# Reading a Binder Surface, One Substitution at a Time

The surface in question is mostly greasy, with a few charges. On the target, UPF0102 protein Terro_0697 from Terriglobus roseus, the starting binder covers strand residues L49, V51 and W69, loop residues E72, L113, P114, P121 and V122, and helix residues S8, L11 and R44. The binder is a small protein: a loop near its start, then helix 1, helix 2 and another loop. Structures and binding outcomes alike are computed here, not observed in experiments.

Target: MLALMEGSLALLERMHNRWAPLSRRPAEEQRGIDGERAAYFYLRRRGYLVVAREWTMSMLPGDVDLIAWEGEMLCFVEVKTRNDGGAFAAEFFVDEDKKAVLRRLAAAYVRQLPHVPGEMPVVATRFDVMSVYMGDGIRADVRLLRDFFR

Starting binder: MPKPPKNPVVRAALIEFARDVAETVLERAGTEDGEGALAQLEIIVFFFPDLPEIRELLDEVRAQ

Predicted starting complex, target first:
């Protein structure tokens, strides 16, 4: 099972970056990539099926860090990388502008799901926030706030 | 133990996702991307063993 889970992460990374050449990345960018990796594995161990990473839609600003199914719940996940070991509530904060962006992207994603033409798809949706701290680089400290907003 | 989806929209979405992954397996055959896509398809079958459309996709790509 772990090998299959690792294959899923590798696929998502390759599908997202398949046109990008291999190169050294800035430290801040690499930290974000490591944080999303930790978030991905955390979600898989909790029974999520991750179906998209850094998902965008033409003509809409922003992206969704991870999109995943938890059962029949479609979860739109924001991943925040912490810079210290403290658990500040501010690290889970998503301002109203970002919430609006995420809601628009989520609606666009739901609209593209298979459905009867002329009808909106009926799918339970949720917005989750994850906080990831890499610490000394050995073990990530991952926190998940399910249903952070709607 | 995953349970089969009751919501037809969820079922259709999972099948469409699996179809996209299966197409990647074939388009990227012989590469790491194709192998990764195959592993992903196997994971979907593991999570949703009662969706014959997805199992059929896995069988088809393995036959290539």
């Amino acid at each position: 099972m772990l090998a299959l889970m690792e294959g899923s992460l590798a696929l998502l990374e390759r599908m997202h970056n398949r046109w990008a050449p291999l190169s050294r990345r800035p430290a801040e960018e690499q930290r974000g990539i490591d944080g999303e990796r930790a978030a991905y594995f955390y979600l898989r161990r909790r029974g999520y099926l991750v179906v998209a990473r850094e998902w965008t839609m033409s003509m809409l600003p922003g992206d969704v860090d991870l999109i995943a199914w938890e059962g029949e719940m479609l979860c739109f996940v924001e991943v925040k990388t912490r810079n210290d070991g403290g658990a500040f509530a501010a690290e889970f904060f998503v301002d109203e502008d970002k919430k609006a962006v995420l809601r628009r992207l989520a609606a666009a994603y739901v609209r593209q799901l298979p459905h009867v033409p002329g009808e909106m798809p009926v799918v339970a949706t949720r917005f989750d926030v994850m906080s990831v701290y890499m610490g000394d680089g050995i073990r990530a400290d991952v926190r998940l706030l399910r249903d952070f907003f709607r | 133990m995953p349970k089969p989806p009751k919501n037809p929209v969820v079922r259709a979405a999972l099948i469409e996702f699996a179809r996209d992954v299966a197409e990647t397996v074939l388009e990227r055959a012989g590469t790491e991307d194709g192998e990764g896509a195959l592993a992903q398809l196997e994971i979907i079958v593991f999570f949703f063993p009662d969706l014959p459309e997805i199992r059929e996709l896995l069988d088809e790509v393995r036959a290539q």

The starting binder is the first running best. Each round modifies the running best, and only a predicted improvement is carried forward.

## 1. R28Y and Q40A

Q: With respect to the target, does the variant with R28Y and Q40A bind more tightly than the running best?

A: No; predicted binding is much weaker, so the running best stays. In helix 1, R28 has no steady target contact. In helix 2, Q40 rests against the target's L11. The variant has no clear predicted placement. Alanine is small and nonpolar, so it may give up both contact area and a useful polar group.

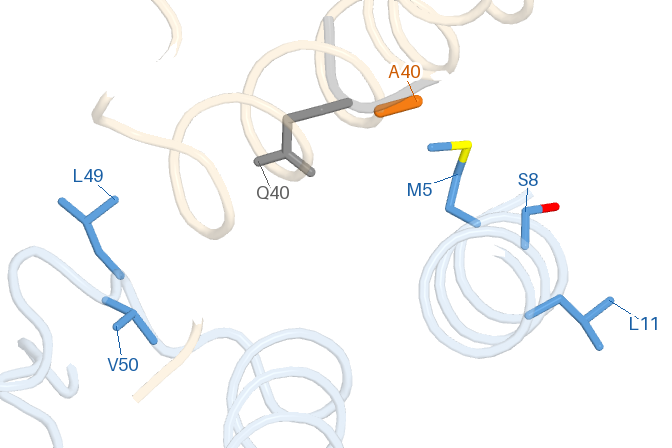
Close-up of Q40A with the target's M5, S8, L11, L49 and V50; the old side chain is gray, the new one orange and the target blue. Each close-up shows one of several predicted models, with close polar atoms joined by dashes; the text counts only contacts that most of the models share.

## 2. F17E and I43D

Q: What happens to binding of the target when the binder carries F17E and I43D?

A: Binding probably deteriorates, by a large margin, and neither substitution is kept. F17 in helix 1 lies against the target's V51; I43 in helix 2 lies against its S8. With both replaced by acids, the model cannot settle on a docking. A likely reason is that a charged side chain suits oily V51 poorly.

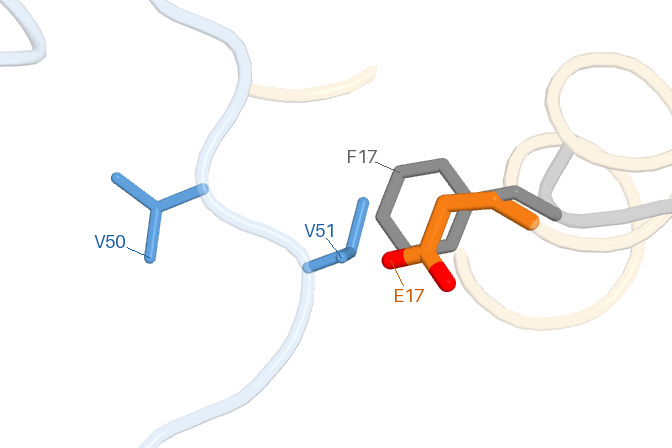
Close-up of F17E with the target's V50 and V51.

## 3. N7E and G36A

Q: Would it be possible to say how binding shifts, if at all, with N7E and G36A?

A: It shifts sharply downward, by prediction, and the running best stands. N7, in the first loop, hydrogen-bonds through its backbone to the target's E72 and through its side chain to the backbone of V122. G36 in helix 2 only brushes the target's L11 and R14. No reliable pose remains. Glutamate lacks asparagine's amide and may also be repelled by E72.

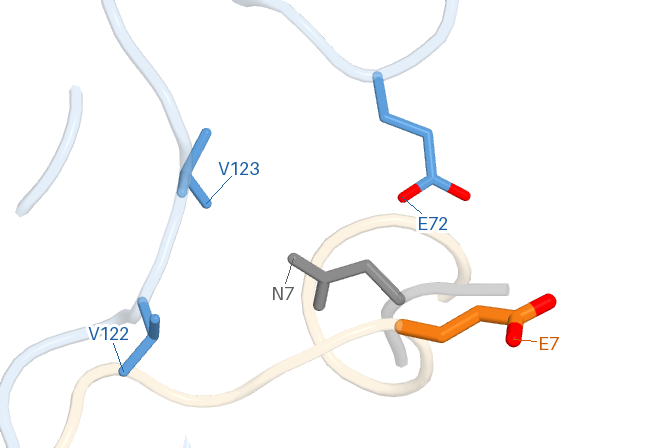
Close-up of N7E, laid onto the earlier design's pose, with the target's E72, V122 and V123.

## 4. N7T and E32G

Q: Does combining N7T with E32G reduce the binder's affinity for the target?

A: Yes, predicted affinity falls heavily, and the pair is dropped. N7 is the loop residue bonded to the target's E72 and V122; E32, in helix 2, grazes the target's R14. The variant's contacts cannot be read with confidence. Threonine is polar but has no amide, which may cost the V122 bond.

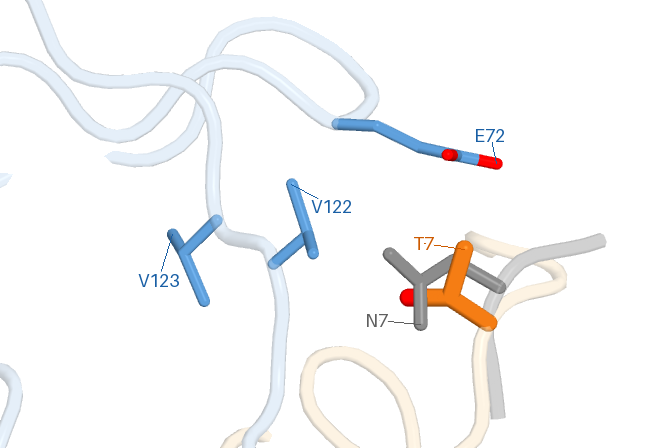
Close-up of N7T with the target's E72, V122 and V123.

## 5. N7F and E32W

Q: Is it correct to say that the variant with N7F and E32W outperforms the running best in binding the target?

A: Incorrect; it is predicted to underperform badly, and the running best is unchanged. The same two positions are involved, and again the docking is uncertain. Phenylalanine's side chain cannot hydrogen-bond, so it cannot replace N7's link to the target's V122. E32W may contribute too; the pair does not separate them.

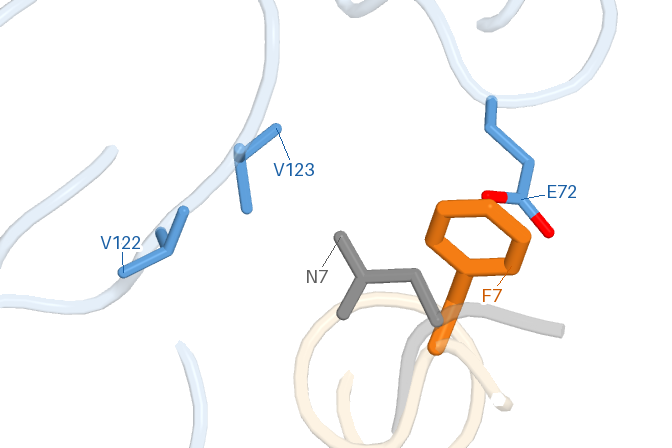
Close-up of N7F, laid onto the earlier design's pose, with the target's E72, V122 and V123.

## 6. F17Y, D33A and Q40K

Q: Does the binder with F17Y, D33A and Q40K bind the target more tightly than the running best?

A: No; binding is predicted to be far weaker, and all three substitutions are discarded. F17 touches the target's V51, Q40 touches L11, and D33 in helix 2 lightly meets R14 and R18. The new contacts are unresolved. One plausible cost is D33's negative charge, lost beside two arginines.

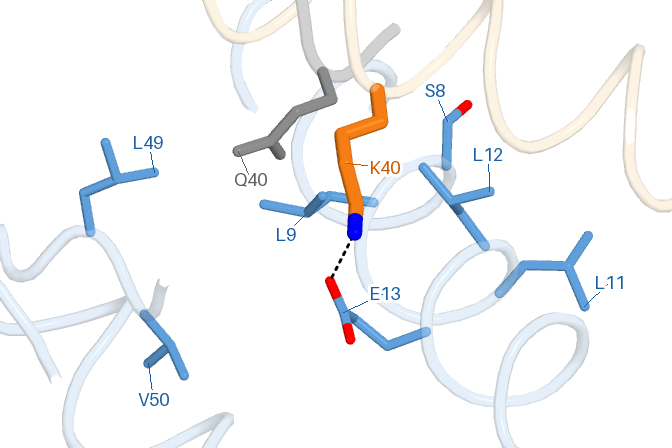
Close-up of Q40K with the target's S8, L9, L11, L12, E13, L49 and V50.

## 7. V10P and G36D

Q: What happens to target binding when the binder carries V10P and G36D?

A: Binding probably deteriorates greatly, so neither is carried forward. V10, early in helix 1, nestles against the target's W69 and E72, while G36 barely meets L11 and R14. The variant yields no dependable pose. Proline is nonpolar like valine, so polarity is not the issue at position 10; its rigid ring may simply fit less well.

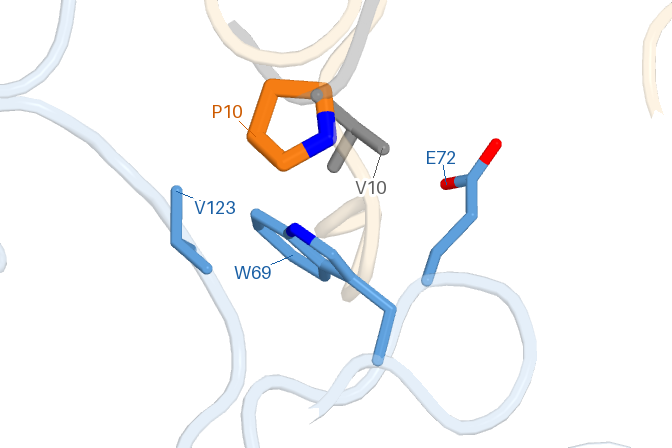
Close-up of V10P, laid onto the earlier design's pose, with the target's W69, E72 and V123.

## 8. V10Y and D33Q

Q: How does binding shift, if at all, with V10Y and D33Q?

A: It shifts downward in the prediction, clearly though less drastically than in the earlier rounds, and the running best remains. V10 still faces the target's W69 and E72, and D33 its R14 and R18. The variant's placement is unclear. Tyrosine is much bulkier than valine and may crowd this spot.

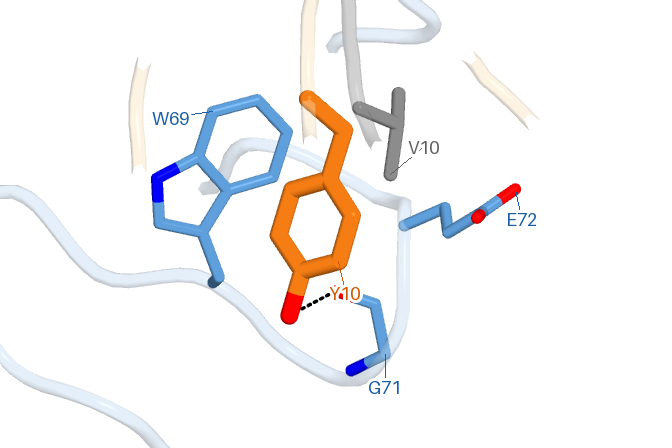
Close-up of V10Y with the target's W69, G71 and E72.

## 9. V10R and D33K

Q: Does pairing V10R with D33K reduce the binder's affinity for the target?

A: Yes, affinity is expected to drop a long way, and the pair is set aside. The positions are those of the previous round, and the new contacts cannot be trusted. Lysine at position 33 would put a positive charge near the target's R14 and R18, where repulsion is likely.

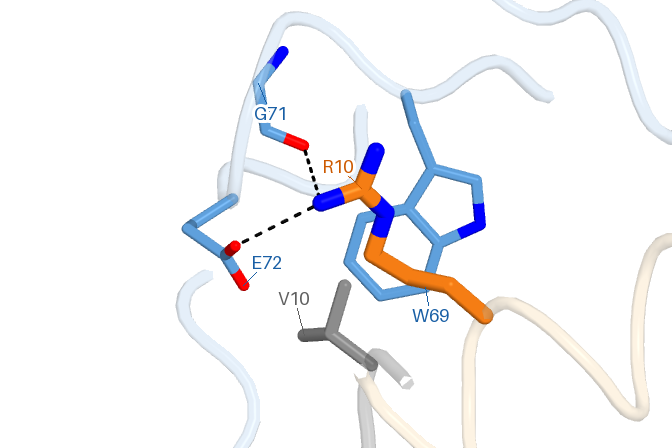
Close-up of V10R with the target's W69, G71 and E72.

## 10. K6L and N7E

Q: Is it correct that the variant with K6L and N7E outperforms the running best in binding the target?

A: Incorrect; it is predicted to do much worse, and the running best holds. Both residues sit in the first loop. K6 bonds to the target's E72 through its backbone, so changing its side chain need not remove that bond. N7 also bonds to V122 through its side chain. The pose is lost, and glutamate's missing amide is again a reasonable suspect.

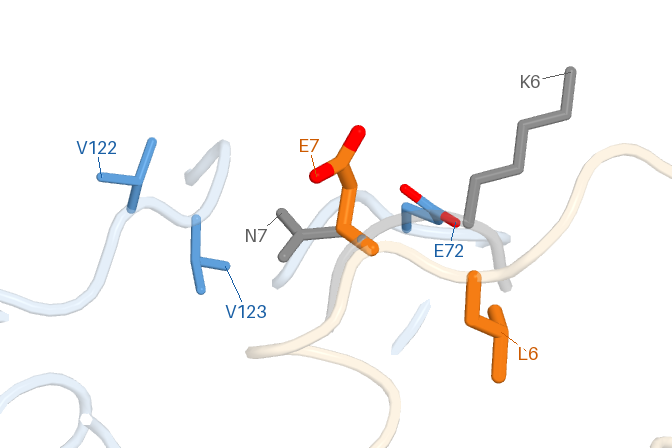
Close-up of N7E and K6L, laid onto the earlier design's pose, with the target's E72, V122 and V123.

## 11. G36E and A39S

Q: With respect to the target, does the variant with G36E and A39S bind more tightly than the running best?

A: Yes, it is predicted to bind far more tightly, and it becomes the running best. G36 barely touched the target; E36 forms salt bridges with its R24 and R44 and rests on P21. S39, also in helix 2, just grazes R44, where A39 had no steady contact. The pose shifts: F17 and V21 gain the target's W19, and E23 pairs with R18, while F48 loses L49. Acid meeting arginine probably helps, though the substitutions came together.

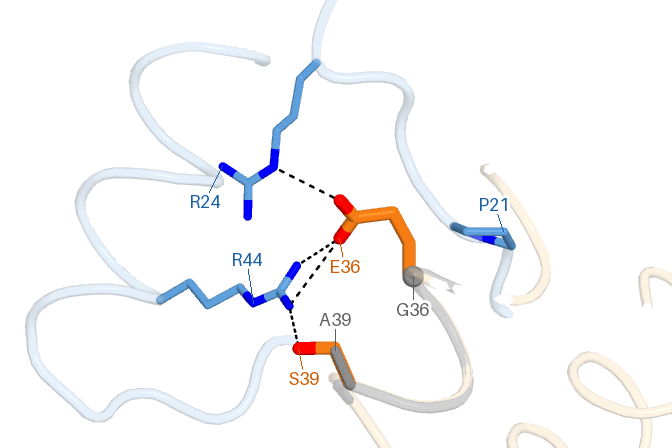
Close-up of G36E and A39S, with the old binder laid onto the new pose and the target's P21, R24 and R44.

## 12. A13L and L14I

Q: What happens to binding of the target when the binder carries A13L and L14I?

A: Binding probably deteriorates severely, and the running best is retained. In helix 1, A13 sits against the target's P114 and L14 against W69. The variant gives no trustworthy docking. Leucine is larger than alanine and may be too big beside P114.

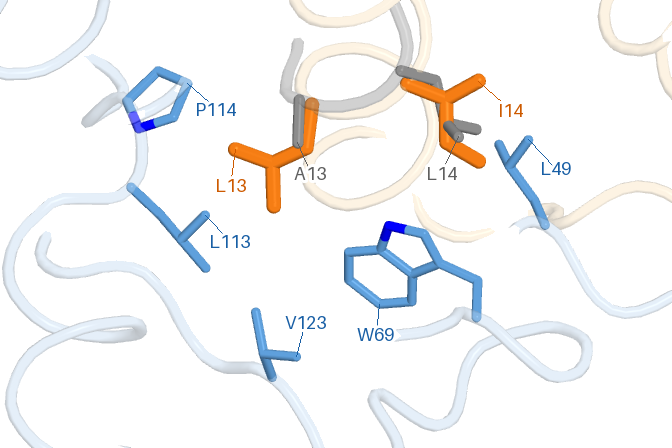
Close-up of A13L and L14I with the target's L49, W69, L113, P114 and V123.

## 13. A13V and S39Q

Q: In which direction, if any, does binding shift with A13V and S39Q?

A: Strongly downward, according to the prediction, so both are rejected. A13 meets the target's P114, and S39 lightly meets R44. Neither replacement has a readable contact. Valine, too, is bulkier than alanine, so crowding remains a fair guess, though S39Q could share the blame.

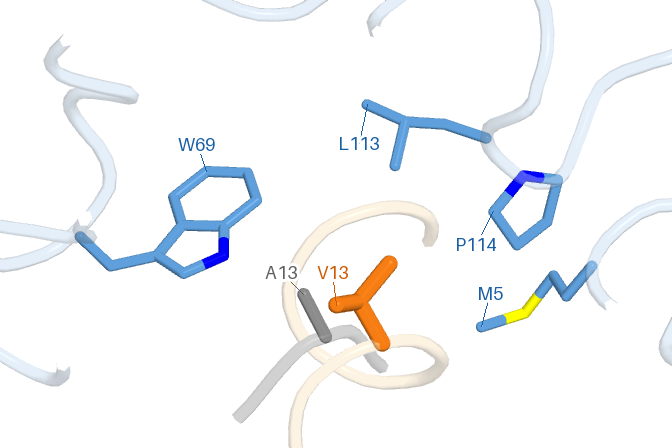
Close-up of A13V with the target's M5, W69, L113 and P114.

## 14. I43L, I44T and F46E

Q: Does the set I43L, I44T and F46E reduce the binder's affinity for the target?

A: No, affinity is predicted to increase, and the set joins the running best. All three lie in helix 2. L43 packs against the target's R44, which I43 only grazed; T44 keeps I44's contact with L49; position 46 has no steady contact before or after. Elsewhere, Q40's side chain gains a bond to the backbone of V50, F47 gains Y48, and E36 trades its R24 salt bridge for contact with W19. T24 loses W19 and E27 loses R18. These mixed changes do not single out a cause.

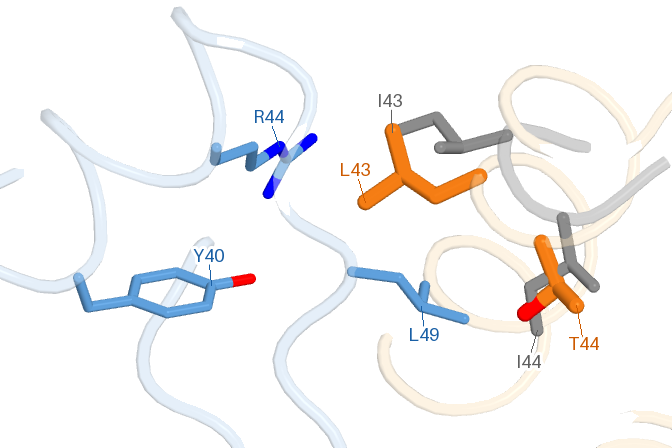
Close-up of I43L and I44T with the target's Y40, R44 and L49.

## 15. P5N, V9F and Q40M

Q: Is it correct to say that the variant with P5N, V9F and Q40M outperforms the running best in binding the target?

A: Incorrect; it is predicted to fall far short, and nothing is carried forward. P5 in the first loop touches the target's E72, V9 in helix 1 touches L113, P121 and V123, and Q40 bonds to the backbone of V50. No firm pose emerges. Methionine's side chain is nonpolar and probably cannot replace that last bond.

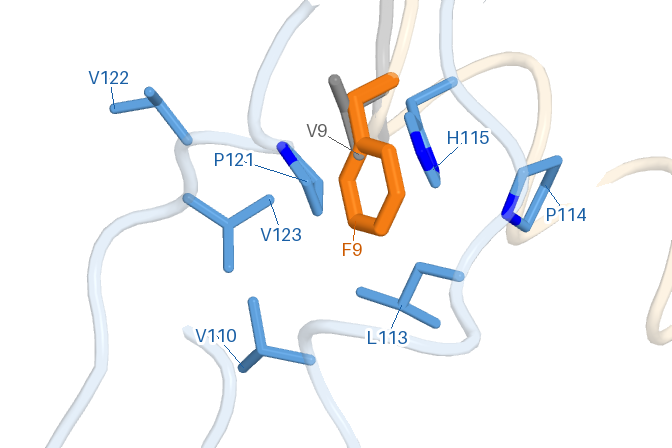
Close-up of V9F, laid onto the earlier design's pose, with the target's V110, L113, P114, H115, P121, V122 and V123.

## 16. Q40N and F48Y

Q: Does the binder with Q40N and F48Y bind the target more tightly than the running best?

A: Yes, tighter binding is predicted, and both substitutions are kept. In helix 2, N40 exchanges Q40's bond to the backbone of the target's V50 for bonds to its Y40 and R44. In the loop after helix 2, the binder's Y48 keeps F48's contacts with L49 and G71, loses W69, and adds a side-chain bond to G71's backbone. The pose shifts, and E36 leaves W19 and P21. Added polar bonding may explain the gain, but the two substitutions are not separated.

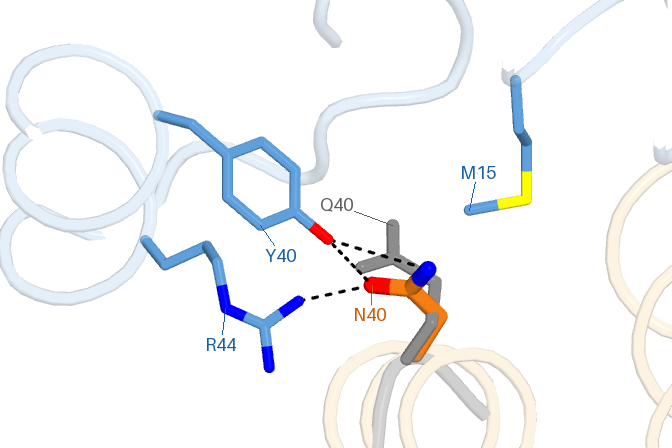
Close-up of Q40N, with the old binder laid onto the new pose and the target's M15, Y40 and R44.

## What this target wants from a binder

The last running best is the overall best, predicted to bind far better than the starting design.

Final binder: MPKPPKNPVVRAALIEFARDVAETVLERAGTEDGEEALSNLELTVEFYPDLPEIRELLDEVRAQ

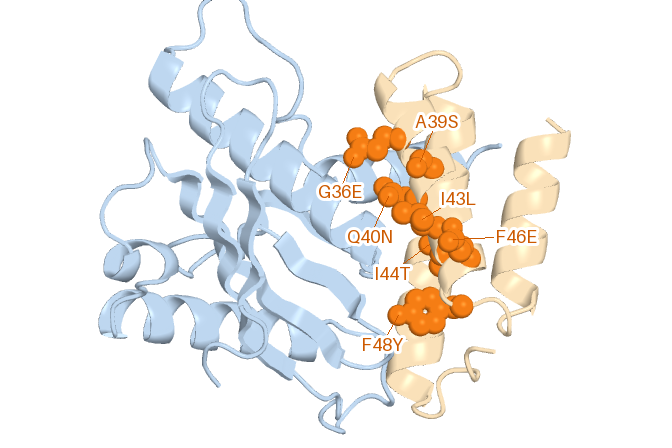
The whole final complex, with the target pale blue, the binder pale orange and the side chains that differ from the start shown as orange spheres.

The predictions favor keeping N7 in the first loop, where its side chain bonds to the backbone of the target's V122: glutamate, threonine and phenylalanine all accompany large losses. Along helix 1, they favor compact, oily V9 and V10 near the target's L113, P121 and W69, small A13 beside P114, and F17 against L49 and V51. Every replacement tried there fares worse, but always alongside other substitutions, so the blame stays shared.

Helix 2 calls for polar partners near the target's Y40 and R44. E36, S39 and N40 fill that role in the final model, while L43 packs on R44. At position 40, alanine, lysine and methionine all appear in losing sets, which suggests an uncharged amide suits the spot. At position 36, glutamate appears in a winning pair, whereas alanine and aspartate appear in losing ones. In the loop beyond, Y48 offers both an aromatic ring and a polar group.

What to avoid, on these predictions, is acid facing the target's oily strands, extra bulk at A13, and loss of negative charge at D33 near R14 and R18. Each is a tendency seen in combined substitutions, not a proven rule.